# Side-chain swaps in a nanobody against a Solanum Myb/SANT-like protein

The target is a Myb/SANT-like domain-containing protein from Solanum. Its site consists of two helical stretches and the loop between them, mixing charged, polar and hydrophobic side chains.

Target sequence: MEIQKSSMQPAKRSRRSTPSTQRTWTPTEESTLINGLKELCVNGWRADNGTFRPGYLMELEHYLRERHPESGLKSEPHVNSKLKFWKRSYASLSLLKGRNGLGFQYSDGTIIIDDPKEWDKFLKDEPGASNMNTKKWPLFADWEEIFGKDRQLENMQKGH

Starting nanobody: QLQLVESGGGLVQAGGSLRLSCTASGFMVNMGWFRQGPGKEREFVASIRWVSGRTNYADSVKGRFTISRDNAKNTLYLQMNSLKSEDTAVYYCAATTTWTEELRLSEEDADYWGKGTRVTVSS

This is the structural model for those sequences.
């Protein structure tokens, strides 16, 4: 992540409008959130369209507070933002996995590029997947379990 | 449609212990125990938010009773220790399937009720 450029220019008093940091989740906190989502799934919180019932973000906040009482994680903005990022990442990886073997592939949390030309073609269709090959994605199987039946997310993946 | 079935009631001497169980047949948001003593109105005992596990207790039972649940068995428990004659009551399992913000299960929000199990604490 690029270092934020300095604002040492003669600053006006009211310029504190830009956040300087985002909340970074620890691996343990992420694991707890995954477990909370799975608990929602097995306890009937998934609606017929595969999305979660109203109030689920607050239930996840309760779940996190019970297990990480000093984290300060809130349904808004922290849980909501994290889930949006996870859903978007899941959608991109699912599309990529659906094209496995066409010069690139996803396997066990890793993206392997066998043919950079085919990868570039994929990125033209899915620019949001840029740089995903530079990271590990160990939670994909968990995301598939949690988000894989979400019709709203499925429609976004089709690009219609 | 949610069905709640209590068990574990009985006769116990003061100072003794008893564990109540309640099996649920479906989805729950908040679940708990109420009781109605002889000649008294039904009163809140304890509740647990099903997914998070966060609990709430009436002051009269705090430190003596422990509410818990087993998600795999869809079963609610009430461990009652240091029982007093004042704890003599019919104990009801109750639940709501409607989301509410409050931690404590209120009688007004409890849409589903078991038939109750009797607990008698003898001196």

All structures and effects on binding here are a model's computed estimates, not measurements. Numbering runs sequentially along each chain, not by an antibody scheme. Each trial swaps residues in the incumbent, the best binder so far.

## The target's loop and its flanking helices

Trial 1. Binder Phe27 rests against target Gly44, Trp45 and Arg53, while binder Ser52 touches target His62 and Tyr63 and has a backbone hydrogen bond with Arg67. Do Phe27Ser and Ser52Gly improve or worsen binding?

Prediction: They worsen it greatly. No reliable pose emerges, perhaps because both swaps remove packing surface.

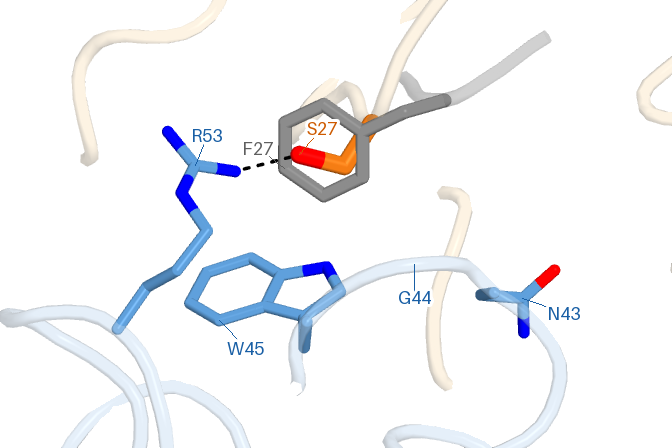
Phe27Ser, with the old side chain gray, the new one orange, and target Asn43, Gly44, Trp45 and Arg53 blue. Dashes in these pictures mark polar contacts in a single prediction; only those that persist from model to model count as bonds in the text.

Trial 2. Binder Arg54 hydrogen-bonds to target His62 and lies against Glu66; binder Glu101 only grazes that histidine. How do Arg54Lys and Glu101Leu affect binding?

Prediction: Negatively. The binder's placement becomes uncertain. Lysine keeps the charge but may not reproduce the contacts of arginine's flat tip.

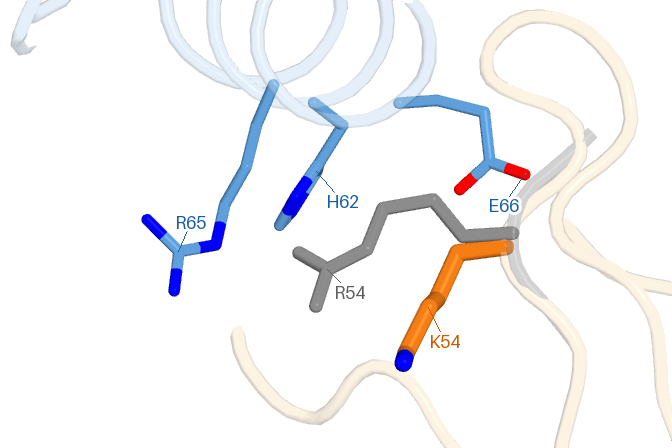
Arg54Lys overlaid on the incumbent's pose, near target His62, Arg65 and Glu66.

Trial 3. Binder Phe27 covers the target's loop, and binder Trp50 touches and hydrogen-bonds to target Asn43. Can Phe27Val with Trp50His be regarded as beneficial?

Prediction: No, the pair is highly detrimental. No convincing complex forms; the smaller side chains may leave this edge poorly covered.

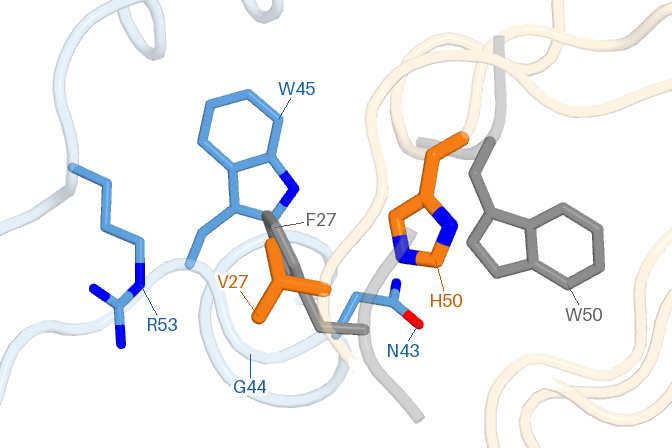
Phe27Val and Trp50His beside target Asn43, Gly44, Trp45 and Arg53.

Trial 4. Binder Val51 meets target Leu40 and Trp45, and binder Arg54 meets target His62 and Glu66. Would you expect Val51Ala and Arg54Glu to loosen the hold?

Prediction: Yes, it loosens sharply, leaving no dependable pose. Alanine plausibly underfills the hydrophobic patch, and glutamate may repel target Glu66.

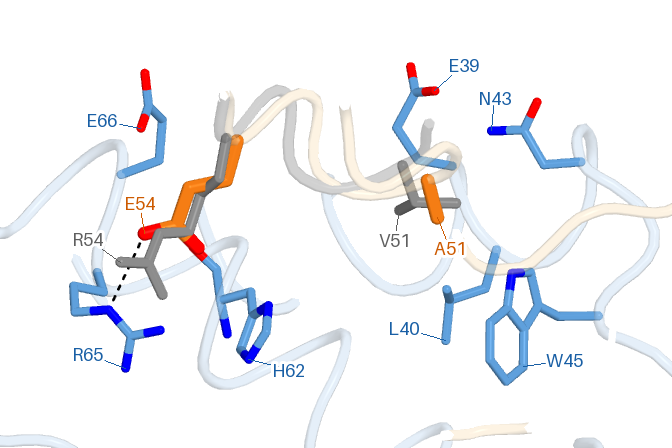
Val51Ala and Arg54Glu with target Leu40, Trp45, His62 and Glu66.

Trial 5. Binder Phe27 sits on target Gly44, Trp45 and Arg53, while binder Gly53 scarcely reaches target Glu66. Do Phe27Gln and Gly53Arg improve or worsen binding?

Prediction: They improve it, and both enter the incumbent. Binder Gln27 touches target Asn43 and Gly44, and binder Glu101 gains a backbone hydrogen bond with target His62. Binder Arg53 now lies near the like-charged target Arg67, while binder Arg69 no longer does. Glutamine may suit the loop's polar edge, but some packing is lost, and the contacts do not clearly explain the gain.

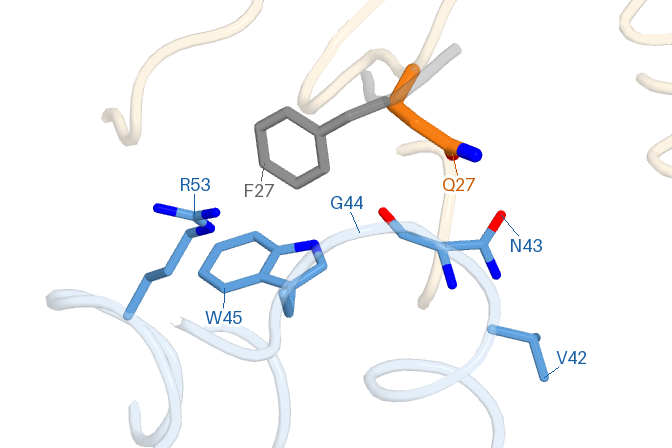
Phe27Gln beside target Asn43, Gly44, Trp45 and Arg53.

## Around target Glu59, His62 and the adjoining loop

Trial 6. Binder Ser52 nestles against target His62 and Tyr63, and binder Glu101 has its backbone bond with that histidine. What is the effect of Ser52Asp and Glu101Gly on binding?

Prediction: Strongly negative. The pose is unresolved. Aspartate may be hard to bury here, and glycine may make its loop too flexible.

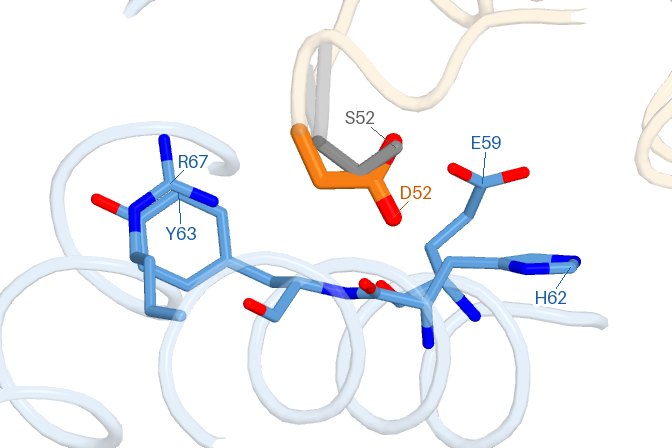
Ser52Asp overlaid on the incumbent's pose, near target Glu59, His62, Tyr63 and Arg67.

Trial 7. Binder Val29 touches target Trp45. Binder Trp99 spans target Trp45, Gly55 and Met58, hydrogen-bonding to the glycine's backbone. Are Val29Arg and Trp99Met beneficial for engagement?

Prediction: No, they are detrimental. Binder Met99 touches target Trp45, Gly55 and Glu59 without that hydrogen bond. Binder Arg29 still meets target Trp45 but approaches target Arg53, so repulsion may help outweigh contacts gained elsewhere.

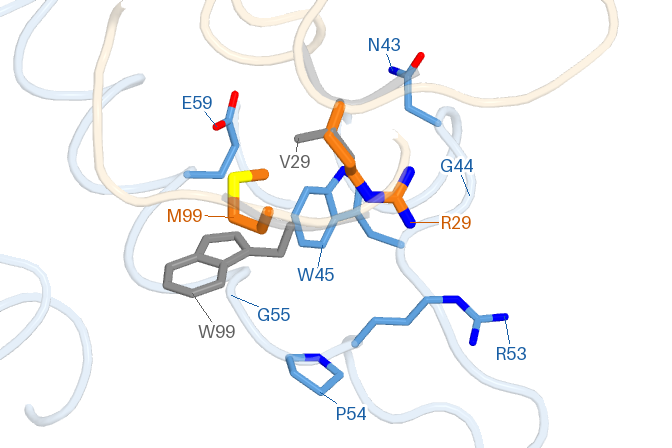
Trp99Met and Val29Arg with target Trp45, Arg53, Gly55 and Glu59.

Trial 8. Binder Arg49 forms a salt bridge with target Glu59 and leans on His62; binder Trp99 bonds to target Gly55. Would Arg49Lys and Trp99Leu loosen the hold?

Prediction: Yes, considerably, and the binder has no clear placement. Lysine may fall short of the glutamate, and leucine's side chain cannot hydrogen-bond.

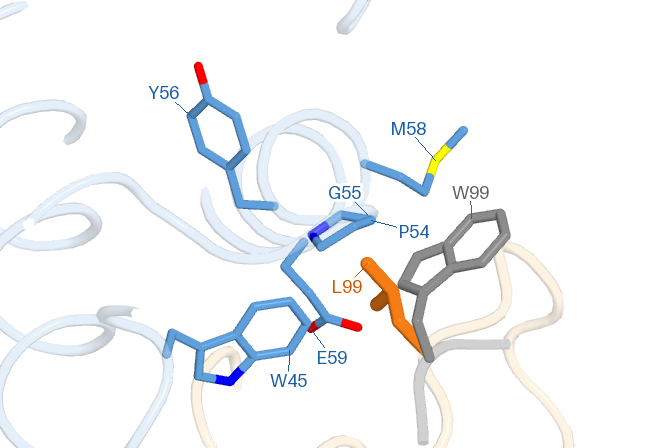
Trp99Leu overlaid on the incumbent's pose, near target Trp45, Gly55, Met58 and Glu59.

Trial 9. Binder Arg49 pairs with target Glu59 and, like binder Glu101, contacts target His62. Do Arg49Lys and Glu101Arg improve or worsen binding?

Prediction: They worsen it greatly. Without a trustworthy pose, a weakened salt bridge and the charge reversal both remain possible causes.

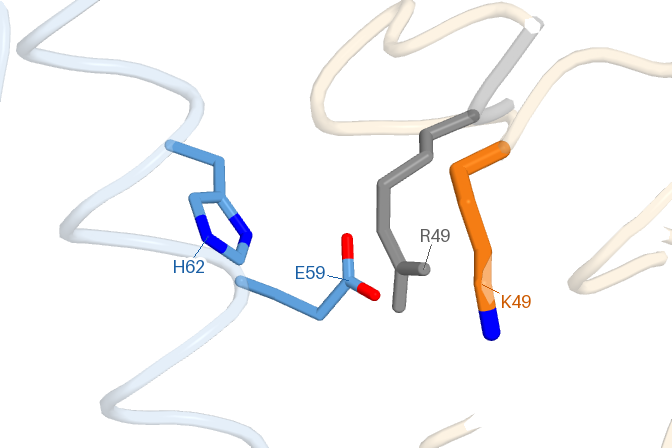
Arg49Lys beside target Glu59 and His62.

Trial 10. Binder Gln27 lies against target Asn43 and Gly44, and binder Arg49 bridges to target Glu59. What effect do Gln27Lys and Arg49Gln have on binding?

Prediction: A very negative one. The model finds no credible arrangement, possibly because neutral glutamine cannot supply the salt bridge.

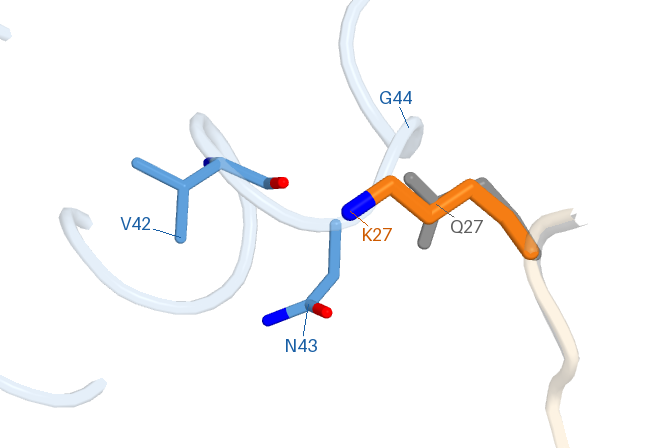
Gln27Lys overlaid on the incumbent's pose, near target Val42, Asn43 and Gly44.

Trial 11. With binder Gln27 still on the loop's edge and binder Arg49 on target Glu59, can Gln27Tyr and Arg49Lys be considered beneficial?

Prediction: No, they are highly detrimental. Binder Tyr27 covers target Gly44, Trp45 and Arg53, as phenylalanine does in the start, but binder Lys49 hardly reaches target Glu59. Binder Trp99 also loses its bond to target Gly55. Aromatic packing apparently cannot make up for these losses.

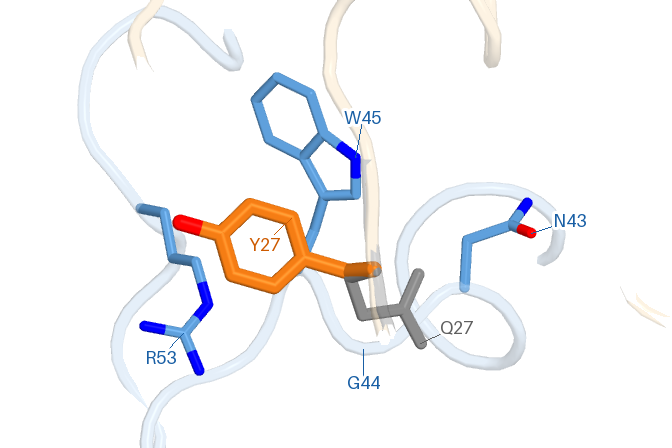
Gln27Tyr near target Gly44, Trp45 and Arg53, with the incumbent overlaid on the new pose.

## The patch around target Leu40

Trial 12. Binder Val51 contacts target Glu39, Leu40, Asn43 and Tyr63; binder Trp99 covers target Trp45, Gly55 and Met58. Would you expect Val51Ile and Trp99Thr to loosen the hold?

Prediction: No, they tighten it, and both are carried forward. Binder Ile51 trades target Tyr63 for Trp45 and Glu59, while binder Thr99 touches target Gly55 and hydrogen-bonds to Glu59. Binder Gln27 gains hydrogen bonds to target Gly44 and Arg53, and binder Arg53 a salt bridge with target Glu39. Fuller packing and these polar contacts may both contribute.

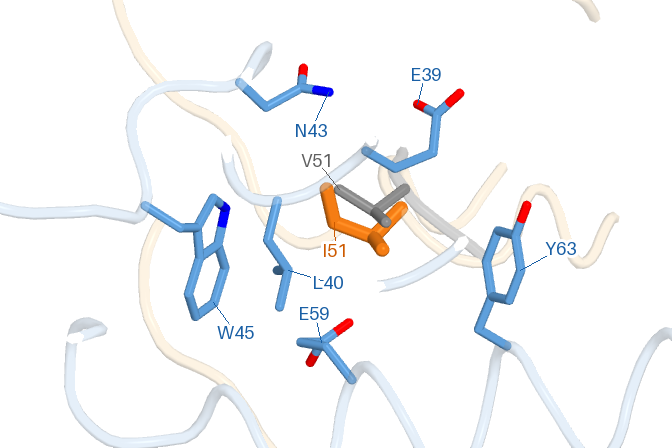
Val51Ile among target Glu39, Leu40, Asn43, Trp45, Glu59 and Tyr63.

Trial 13. Binder Ile51 occupies the patch at target Leu40 and Trp45, and binder Arg54 now forms a salt bridge with target Glu66. Do Ile51Thr and Arg54Asn improve or worsen binding?

Prediction: They worsen it. Binder Thr51 retains packing only with target Leu40 and hydrogen-bonds to Asn43, which loses its bond to binder Trp50. Binder Asn54 hydrogen-bonds to target Glu66. The new bonds probably fail to repay the lost packing and charge pairing.

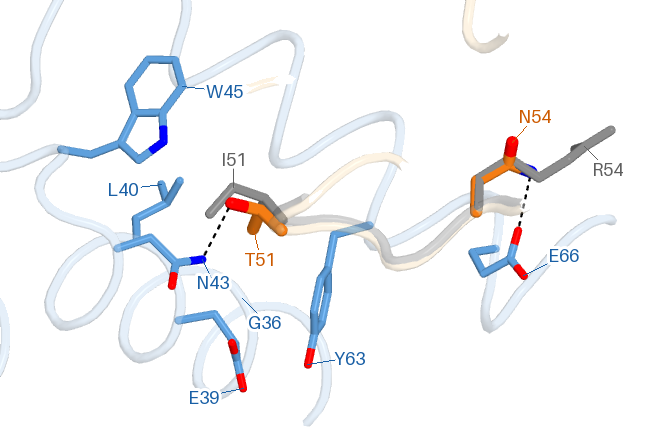
Ile51Thr and Arg54Asn with target Leu40, Asn43, Trp45 and Glu66.

Trial 14. Binder Gln27 bonds to target Gly44 and Arg53, and binder Ile51 fits against target Leu40 and its neighbours. What is the effect of Gln27His and Ile51Tyr on binding?

Prediction: Strongly negative, with no well-defined pose. Tyrosine may overfill the patch, and histidine may miss glutamine's hydrogen bonds.

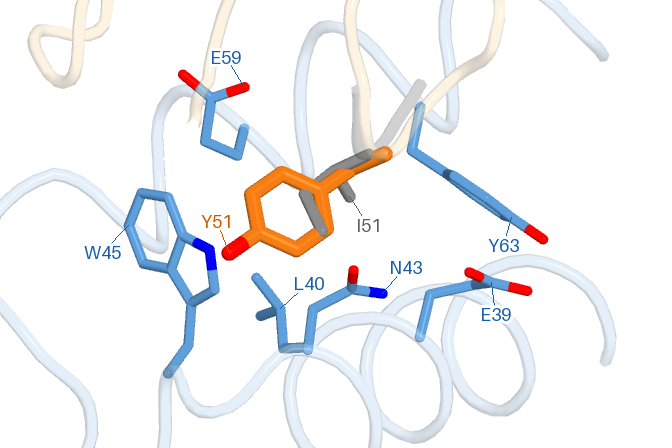
Ile51Tyr overlaid on the incumbent's pose, near target Leu40, Asn43, Trp45 and Tyr63.

## The edge at target Met58

Trial 15. Binder Asn30 has no lasting target contact, and binder Glu101 now rests on target Met58. Can Asn30Leu and Glu101Asp be regarded as beneficial?

Prediction: Yes, they are beneficial, and both join the incumbent. Binder Asp101 stays on target Met58, and both it and binder Arg54 gain hydrogen bonds to target His62. The links from binder Arg53 to target Glu39 and binder Thr99 to target Glu59 disappear. The shorter acid may fit better beside the histidine, though binder Leu30, still without steady contact, could help indirectly.

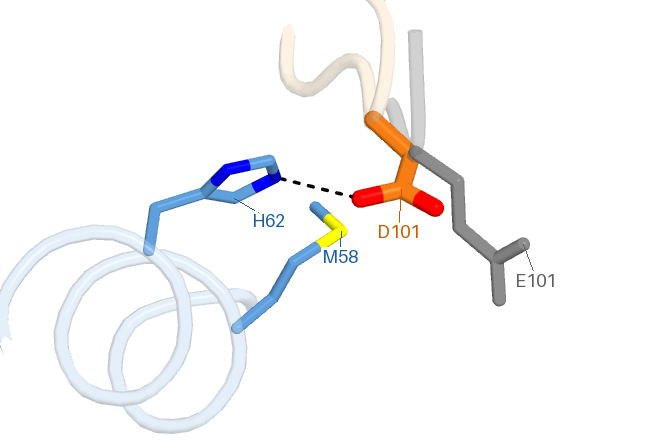
Glu101Asp beside target Met58 and His62.

## The whole interface

The best design carries Phe27Gln, Asn30Leu, Val51Ile, Gly53Arg, Trp99Thr and Glu101Asp. It is predicted to bind far better than the start, with a confidently modelled interface.

Final sequence: QLQLVESGGGLVQAGGSLRLSCTASGQMVLMGWFRQGPGKEREFVASIRWISRRTNYADSVKGRFTISRDNAKNTLYLQMNSLKSEDTAVYYCAATTTTTDELRLSEEDADYWGKGTRVTVSS

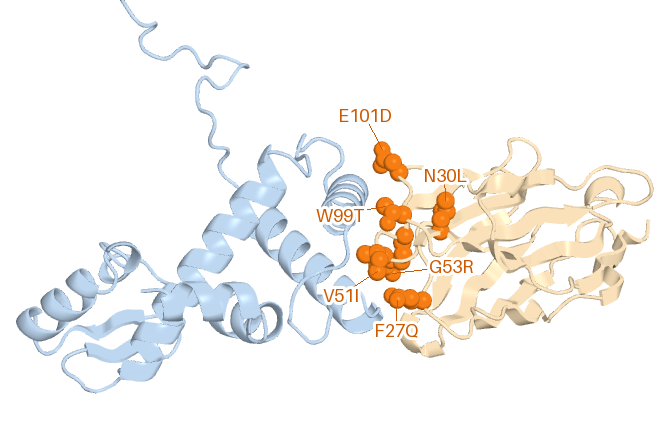
The final complex, with the target pale blue, the binder pale orange and side chains that differ from the start as orange spheres.

What does this target want from a binder? Because the swaps all come in pairs, preferences at single positions are inferences.

Along the target helix bearing Glu59 and His62, the predictions favor binder Arg49 for its salt bridge, a small polar Ser52, and Arg54 reaching target His62 and Glu66. Every variant replacing one of these fares worse, even with lysine standing in for arginine. They also favor a short acid at binder position 101, beside target Met58 and His62.

At target Leu40 and Trp45, they favor a medium, branched hydrophobe, binder Ile51, flanked by binder Val29 on the tryptophan and binder Trp50 bonding to target Asn43. The untested binder Arg69 and Asn71 add polar links to target Glu39 and Asn43, respectively. Binder positions 27 and 99 need not be aromatic: glutamine and threonine serve, although Gln27 is not among the final contacts.

The predictions argue against small, polar or bulky replacements at binder position 51, removing the acid at 101, and putting a positive charge at 29, close to target Arg53.